# A helical minibinder against a DOT1 domain-containing protein

The site on this DOT1 domain-containing protein from Myxococcota poses a problem of mixed chemistry. Nonpolar side chains from helices and strands form a broad surface, with arginines, acidic residues and polar loops around it. A binder has to cover the greasy part while accommodating the charges. Every structure and binding outcome here comes from computational prediction, and none from an assay.

The target sequence, possibly a single domain of the protein, is: MQASDVFVDVGSGVGRAAALVHLLTGASAIGIEIQPALVHASRDLATRLNALRFSPVQGDAAVLTGSITMGSVFFLYCPFSGERLEKVLDGLESIARTRPIRVCCVDLPLPPRPWLTCAEPPSGNLTVYRSTLLDTGC

The starting design, an 84-residue minibinder, is: QLRRILEAVAKVVKVLDEIDEESEDPEEQKDEQLEDFVELVEELEEAAKKGPKTFDEQIEIIIRVVGQMKKKKKKRKRRRKKRR

Structure prediction before any mutation:
Amino acid sequence: MQASDVFVDVGSGVGRAAALVHLLTGASAIGIEIQPALVHASRDLATRLNALRFSPVQGDAAVLTGSITMGSVFFLYCPFSGERLEKVLDGLESIARTRPIRVCCVDLPLPPRPWLTCAEPPSGNLTVYRSTLLDTGC
Amino acid sequence: QLRRILEAVAKVVKVLDEIDEESEDPEEQKDEQLEDFVELVEELEEAAKKGPKTFDEQIEIIIRVVGQMKKKKKKRKRRRKKRR
């Protein structure tokens, strides 16, 4: 992961994962969280850390994820299932049509999508996928 | 490289969640999550004052700080059992 990447934490809570990624890599970070109290806490966290490129965003990830068109790495560490997960994946597909993305999942087996390929063998509870709509095969 | 970073982040977040799960009050749990994470960042900042840090050094500091937090929560768990 490079400092030019945009990390998107889908269902970010108080923003710990996004803040860690930003602090460790310098990458811009966006956290999507629906609960107002958690968004306020994550904005307070960003202020305490003086983290200029960590941006909490309030909203429903099933609706908003496809709008984060500048995102390059999407992190799914939350108990999405069923319809909500399908909507998140539909949003990610629309982004993948315009730019290559990576989708990183913790303890979340994704349903098969023709535009997603495992980038590396799963390790522990983490699976990394890469989009294939931009002909990334050699 | 991406995998190493996100594996470390996921492990740290998981351990912090385990540390904070003792709280039965959702509002208290939120405050603990924030305070524990700020403590971790403060330790990283103090380490940075002593010179440049590599990714591996940052992870080592994180692991040590999280371990200390786990010991602190073990003491709080005993106090809660004694109250109730």

In the starting model, binder helix 1 runs from the target's strands to its R16, helix 2 lies against the target's helices, and helix 3 touches target L24. Each variant is made from, and compared with, the best design so far, called the template. All edits are to the binder, and target residues are always identified as such.

## The target's helices and the strands beside them

The L16Q+L34V variant's predicted affinity for the target is about the same as the template's. In helix 1, glutamine keeps the leucine's contact with target R16 and adds a hydrogen bond to it. In helix 2, the shorter V34 still meets target L45 and also touches target A41. Elsewhere, binder K14 forms a salt bridge with target D107 and binder D17 a hydrogen bond with target Y77. These added polar contacts bring no evident net benefit, and the starting design remains the template.

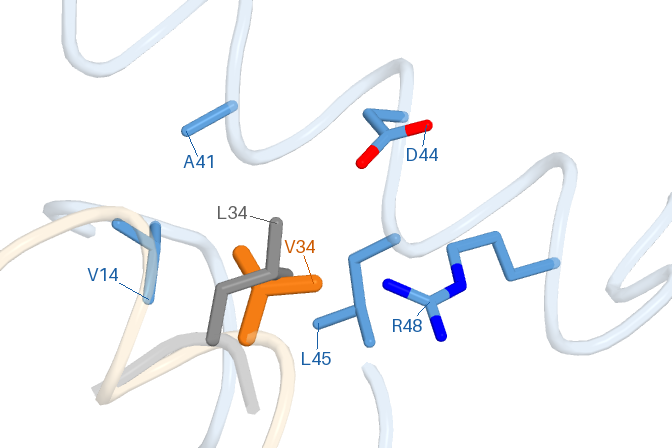
L34V near target V14, A41, D44, L45 and R48, with the old side chain in gray, the new one in orange and target residues in blue. The close-ups each come from a single predicted structure, whose polar contacts are dashed; some don't hold up in repeat predictions, and the text doesn't count them.

Carrying L6M+Q58K, the binder is predicted to bind the target more readily. In helix 1, M6 keeps the leucine's contacts with target F7, F75, C104 and L126 and extends to target M1. A flexible, unbranched side chain may suit this uneven nonpolar patch. In helix 3, K58 stays against target L24 and adds a hydrogen bond to the backbone of target L23. The salt bridge from binder K14 to target D107 appears here too. Either edit could be responsible, and both enter the template.

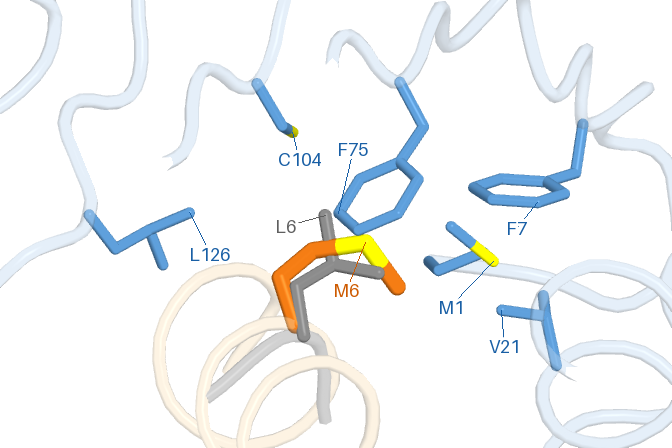
L6M among target M1, F7, V21, F75, C104 and L126.

With E35S+L40K applied, predicted binding is greatly reduced. Both positions are in helix 2. Binder E35 forms a salt bridge with target R48, which serine replaces with an uncharged hydrogen bond. L40 only grazes target L20, and lysine makes no steady target contact. Binder K30 also loses its hold on target A37, L38 and A41. The lost charge pair may matter, as may a lysine that supports the binder's own helix packing less well than leucine. The template is unchanged.

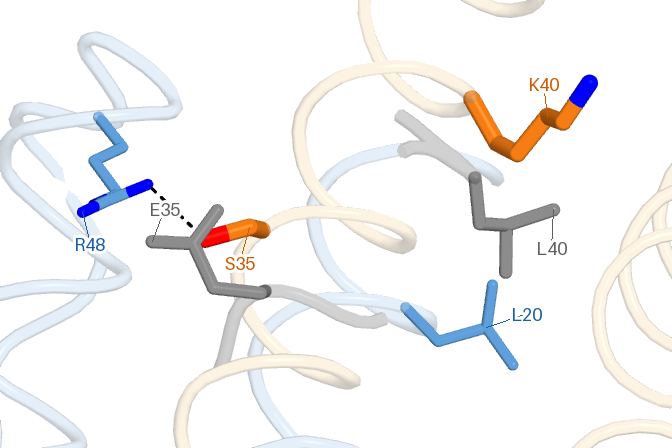
E35S+L40K with target L20 and R48.

The complex formed with the I5L variant is likely about as tight as the template's. Leucine keeps the isoleucine's contacts with target M1 and T25 and also reaches target L24. Meanwhile, binder F55 loses contact with that same target leucine, and the K58 hydrogen bond disappears. This looks like a redistribution of contacts along one edge, and I5 stays.

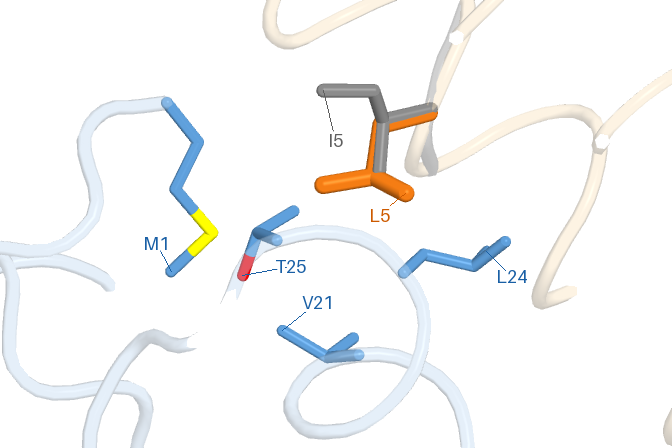
I5L beside target M1, V21, L24 and T25.

For L34F+K58V, the modelled interface is about as favorable as the template's. The ring at position 34 retains target D44 and L45 and adds target A41. Valine at 58 cannot make the lysine's backbone hydrogen bond and only brushes target L24. The changes may offset each other, or neither may matter much. Since valine also appears at position 34 without an evident penalty, that site seems tolerant of different nonpolar sizes. Neither edit is kept.

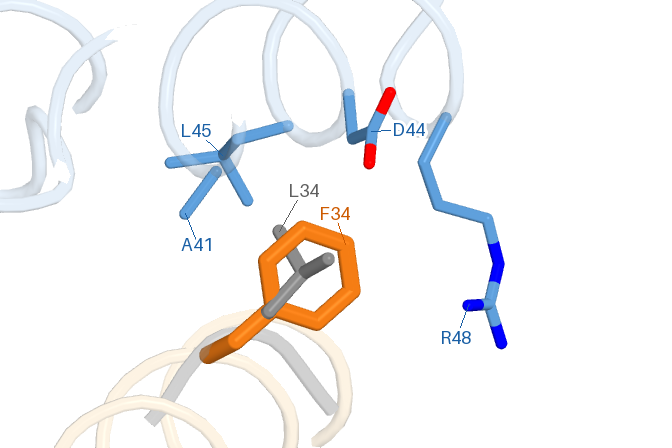
L34F beside target A41, D44, L45 and R48.

The L2I+F37Y variant's predicted affinity falls sharply. Near the start of helix 1, isoleucine keeps the leucine's contacts with target M1, V73 and R102 but loses target C104. In helix 2, F37 sits among target R16, A19, L20 and L45. Tyrosine donates a hydrogen bond to the backbone of target R16 and reaches target L49, but loses target L20. Fitting a hydroxyl into this largely nonpolar recess may cost more than the bond returns, although this variant alone cannot separate the edits. Both are dropped.

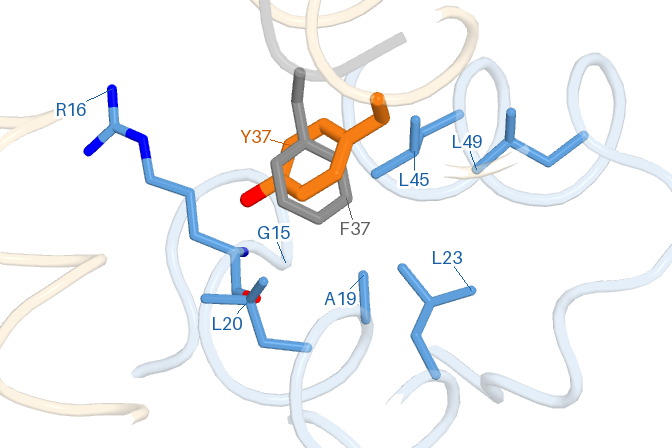
F37Y among target R16, A19, L20, L23, L45 and L49.

Bearing L2Y+F37Y, the binder is expected to bind much less readily. Y2 also loses target C104, while adding a hydrogen bond to target D5. Y37 again bonds to the backbone of target R16, this time keeping all the phenylalanine's partners, so loss of target L20 cannot explain both results. The shared F37Y is the natural suspect, perhaps because burying its hydroxyl is costly. It is never tested alone, however, and both position 2 edits give up the same contact. The template keeps L2 and F37.

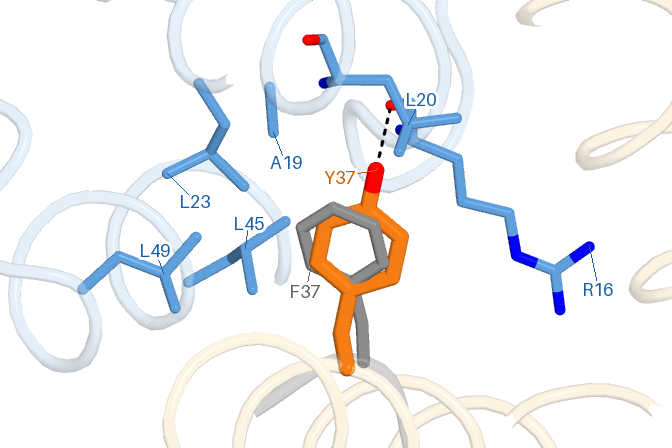
F37Y as modelled in this variant, with target R16, A19, L20, L23, L45 and L49.

## Helix 1 across the target's strands and loops

With A10V+V13L applied, binding is predicted to be enhanced. A10 scarcely reaches target F75 and V106, whereas valine rests against both. One turn along, L13 keeps the valine's contacts with target A17 and Y77 and adds target R16 and F75. Binder I5, M6 and V9 each give up some contact, suggesting that the helix resettles. Modestly larger aliphatic side chains plausibly fill spare room over the target's aromatic rings. The gain belongs to the pair, and both edits join the template.

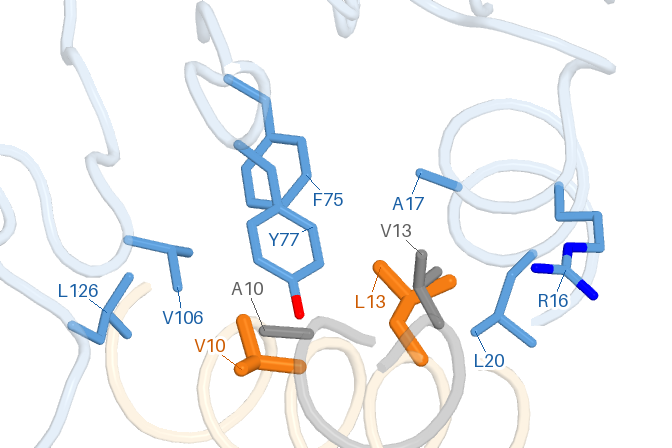
A10V+V13L against target R16, A17, L20, F75, Y77, V106 and L126.

The complex with R3W+E7R is likely no tighter or looser than the template's. Tryptophan lies against target E120, S123 and V128, as the arginine does, but cannot form its salt bridge with target E120. Position 7 is marginal with either side chain: glutamate skims target L126, and arginine skims target S123 and L126. The broad indole surface may compensate for the lost charge pair, or that pair may contribute little. The template stays as it is.

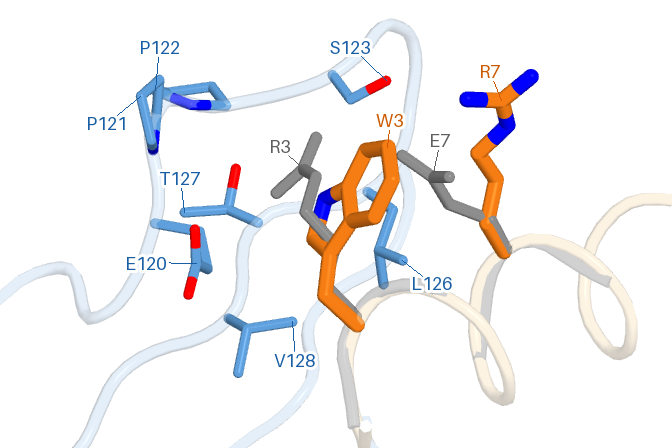
R3W+E7R beside target E120, P121, P122, S123, L126 and V128.

## Around the target's R16

For D20Y+Q33Y, the modelled interface is less favorable than the template's. Binder D20, in helix 1, forms a salt bridge with target R16, whereas tyrosine hardly meets that residue. In helix 2, Y33 keeps the glutamine's contact with target R16 and spreads onto target V14 and L45. A plausible reading is that the extra coverage fails to repay the arginine's loss of an acidic partner, though the bulk of Y33 could itself be unwelcome. Neither edit is adopted.

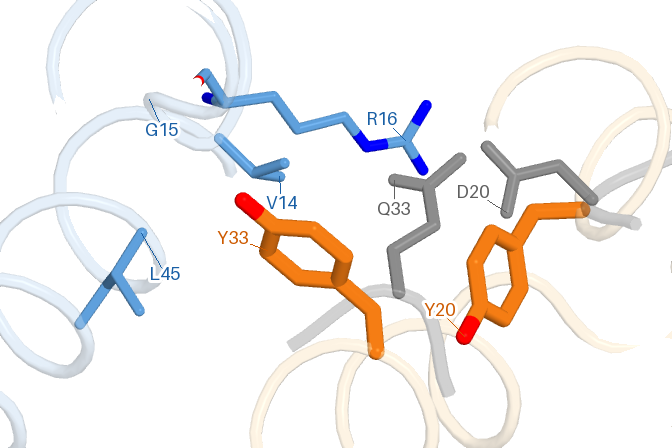
D20Y+Q33Y around target V14, G15, R16 and L45.

The L13W+Q33R variant's predicted affinity drops steeply. Despite its size, tryptophan keeps only target A17 and Y77, losing the leucine's contacts with target R16 and F75. R33 adds contact with target V14 but puts a positive charge close to target R16, and the salt bridge between binder D17 and that arginine disappears. Poor fit at 13 and repulsion at 33 are both credible causes. The template retains L13 and Q33.

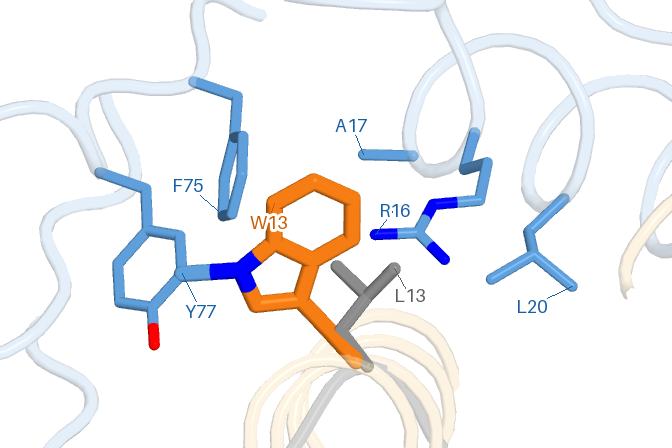
L13W among target R16, A17, L20, F75 and Y77.

With L16F alone, the binder is predicted to bind more readily. Both the leucine and the phenylalanine lie against target R16, so the identity of the partner does not explain the gain. An aromatic face can offer arginine a flat surface and a cation–π interaction, which may be the advantage here. Binder I5 gains target T25 and binder Q33 gains target V14, while some contacts go, including the D17 salt bridge to target R16. L16F enters the template.

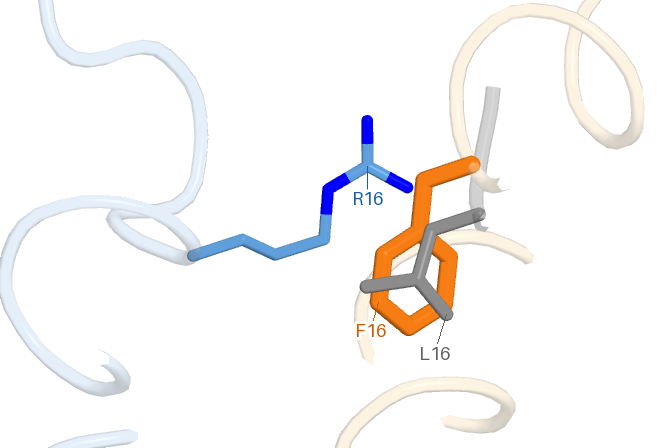
L16F beside target R16.

## Along the flanks of the interface

With E7K applied, binding is presumably maintained. Lysine keeps the glutamate's contact with target L126 and adds contact and a hydrogen bond with target S123. Reversing the charge has little predicted effect, in line with the earlier variant containing arginine here. This position probably sees enough solvent that an extra hydrogen bond is worth little. E7 stays.

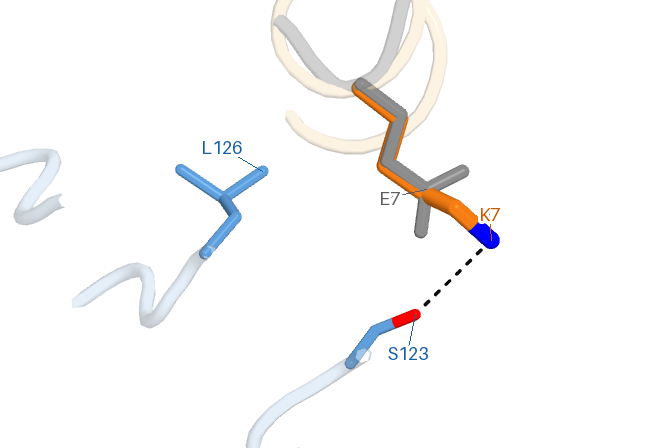
E7K near target S123 and L126.

The complex formed with V12I is likely as tight as the template's. Valine and isoleucine both rest on target L20, and the added carbon finds no new partner. Binder Q33 loses its contact with target V14. Either branched side chain appears adequate at this point on helix 1, and V12 remains.

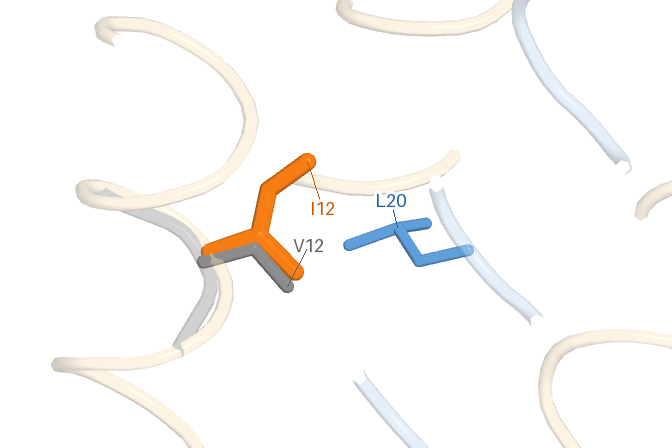
V12I against target L20.

For E7M+F16Y, the modelled interface is far less favorable than the template's. Methionine touches target L126 as glutamate does, and tyrosine lies against target R16 as phenylalanine does. Smaller shifts occur around binder V9, K30 and Q33, but the contacts do not explain so large a drop. The hydroxyl at 16 may be awkwardly placed, although the earlier glutamine suggests that polarity alone is no obstacle there. Position 7 may instead prefer a charged side chain. Both edits are set aside.

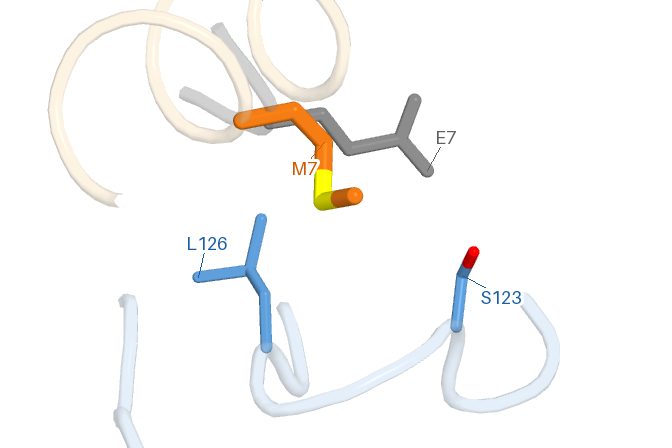
E7M near target S123 and L126.

The L2F variant's predicted affinity is essentially unchanged. Phenylalanine keeps the leucine's contacts with target M1, V73, R102 and C104 and adds target V128, while binder M6 trades target L126 for target C104. Position 2 evidently has room for a ring. That modestly strengthens the suspicion of F37Y in the earlier pairs, though phenylalanine preserves the target C104 contact that isoleucine and tyrosine lose. L2 stays.

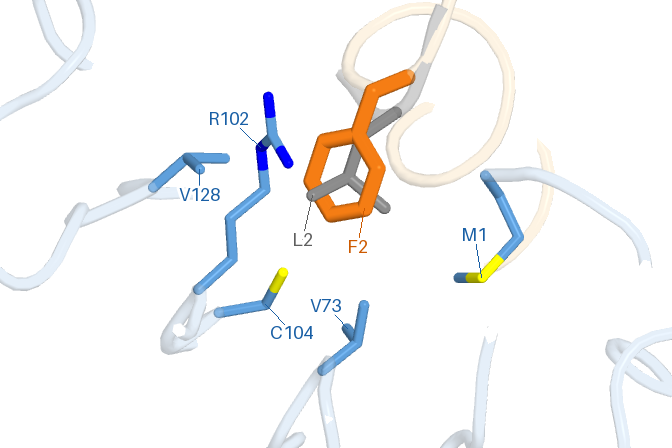
L2F among target M1, V73, R102, C104 and V128.

Carrying V38I, the binder is expected to bind much as before. Both side chains lie against target R48 from helix 2. Elsewhere, binder K58 regains its hydrogen bond to the backbone of target L23, and binder L34 loses target D44. The extra carbon reaches nothing new, which may explain the flat result, and the template keeps V38.

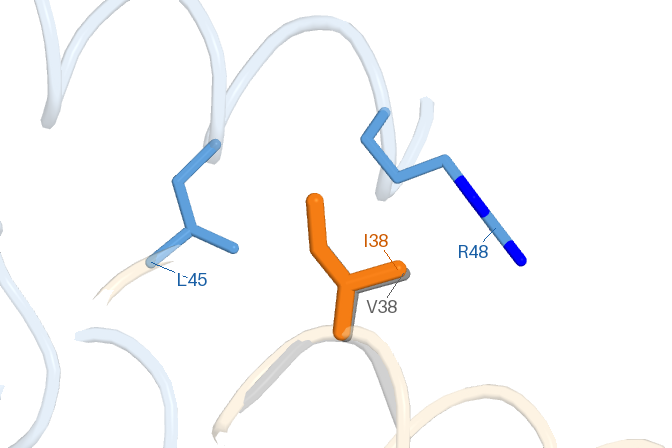
V38I beside target L45 and R48.

## What this target asks of a binder

The best design overall carries L6M+A10V+V13L+L16F+Q58K. Its predicted binding is far better than that of the starting design, and its interface is modelled with confidence.

Its sequence is: QLRRIMEAVVKVLKVFDEIDEESEDPEEQKDEQLEDFVELVEELEEAAKKGPKTFDEKIEIIIRVVGQMKKKKKKRKRRRKKRR

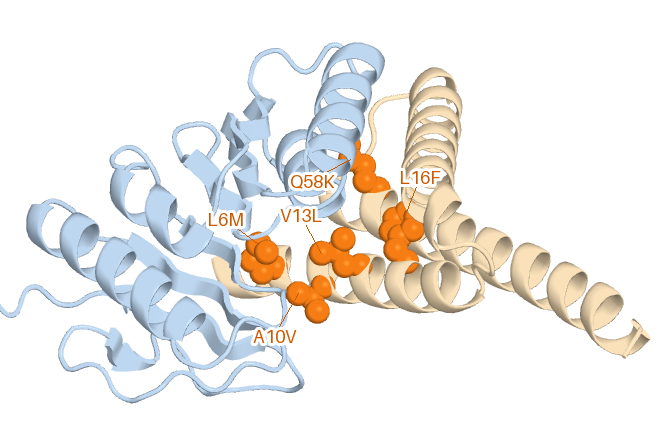
The whole final complex, with the target in pale blue, the binder in pale orange and the side chains that differ from the start as orange spheres.

The predictions favor a continuous nonpolar face on helix 1. Binder M6, V10 and L13 converge on target F75 and between them cover target F7, Y77, V106 and L126. Flexible or medium-sized aliphatic side chains suit this stretch, while tryptophan at 13 is suspect. Binder V9 and V12 continue the face over target L20, and F37 in helix 2 fills the recess between target A19, L20, L23, L45 and L49.

Around target R16, the models favor phenylalanine at binder position 16, the only gain traced to a single edit, together with an acid at 20 and a small neutral polar residue such as glutamine at 33. They also favor keeping E35 and L40 in helix 2. Binder K14 and D17 supply polar contacts to target D107 and Y77, though these also appear in a variant with no predicted gain. K58 arrives with an improvement, but its own contribution is uncertain.

Binder positions 2, 5, 12, 34 and 38 accept the purely hydrocarbon replacements seen in the neutral variants, and position 7 accepts either charge. The changes to avoid, each implicated only as part of a pair, are tyrosine in place of F37 or F16, a positive charge beside target R16, and removal of the acids at binder positions 20 and 35. Throughout, the predictions reward close nonpolar fit more consistently than added hydrogen bonds.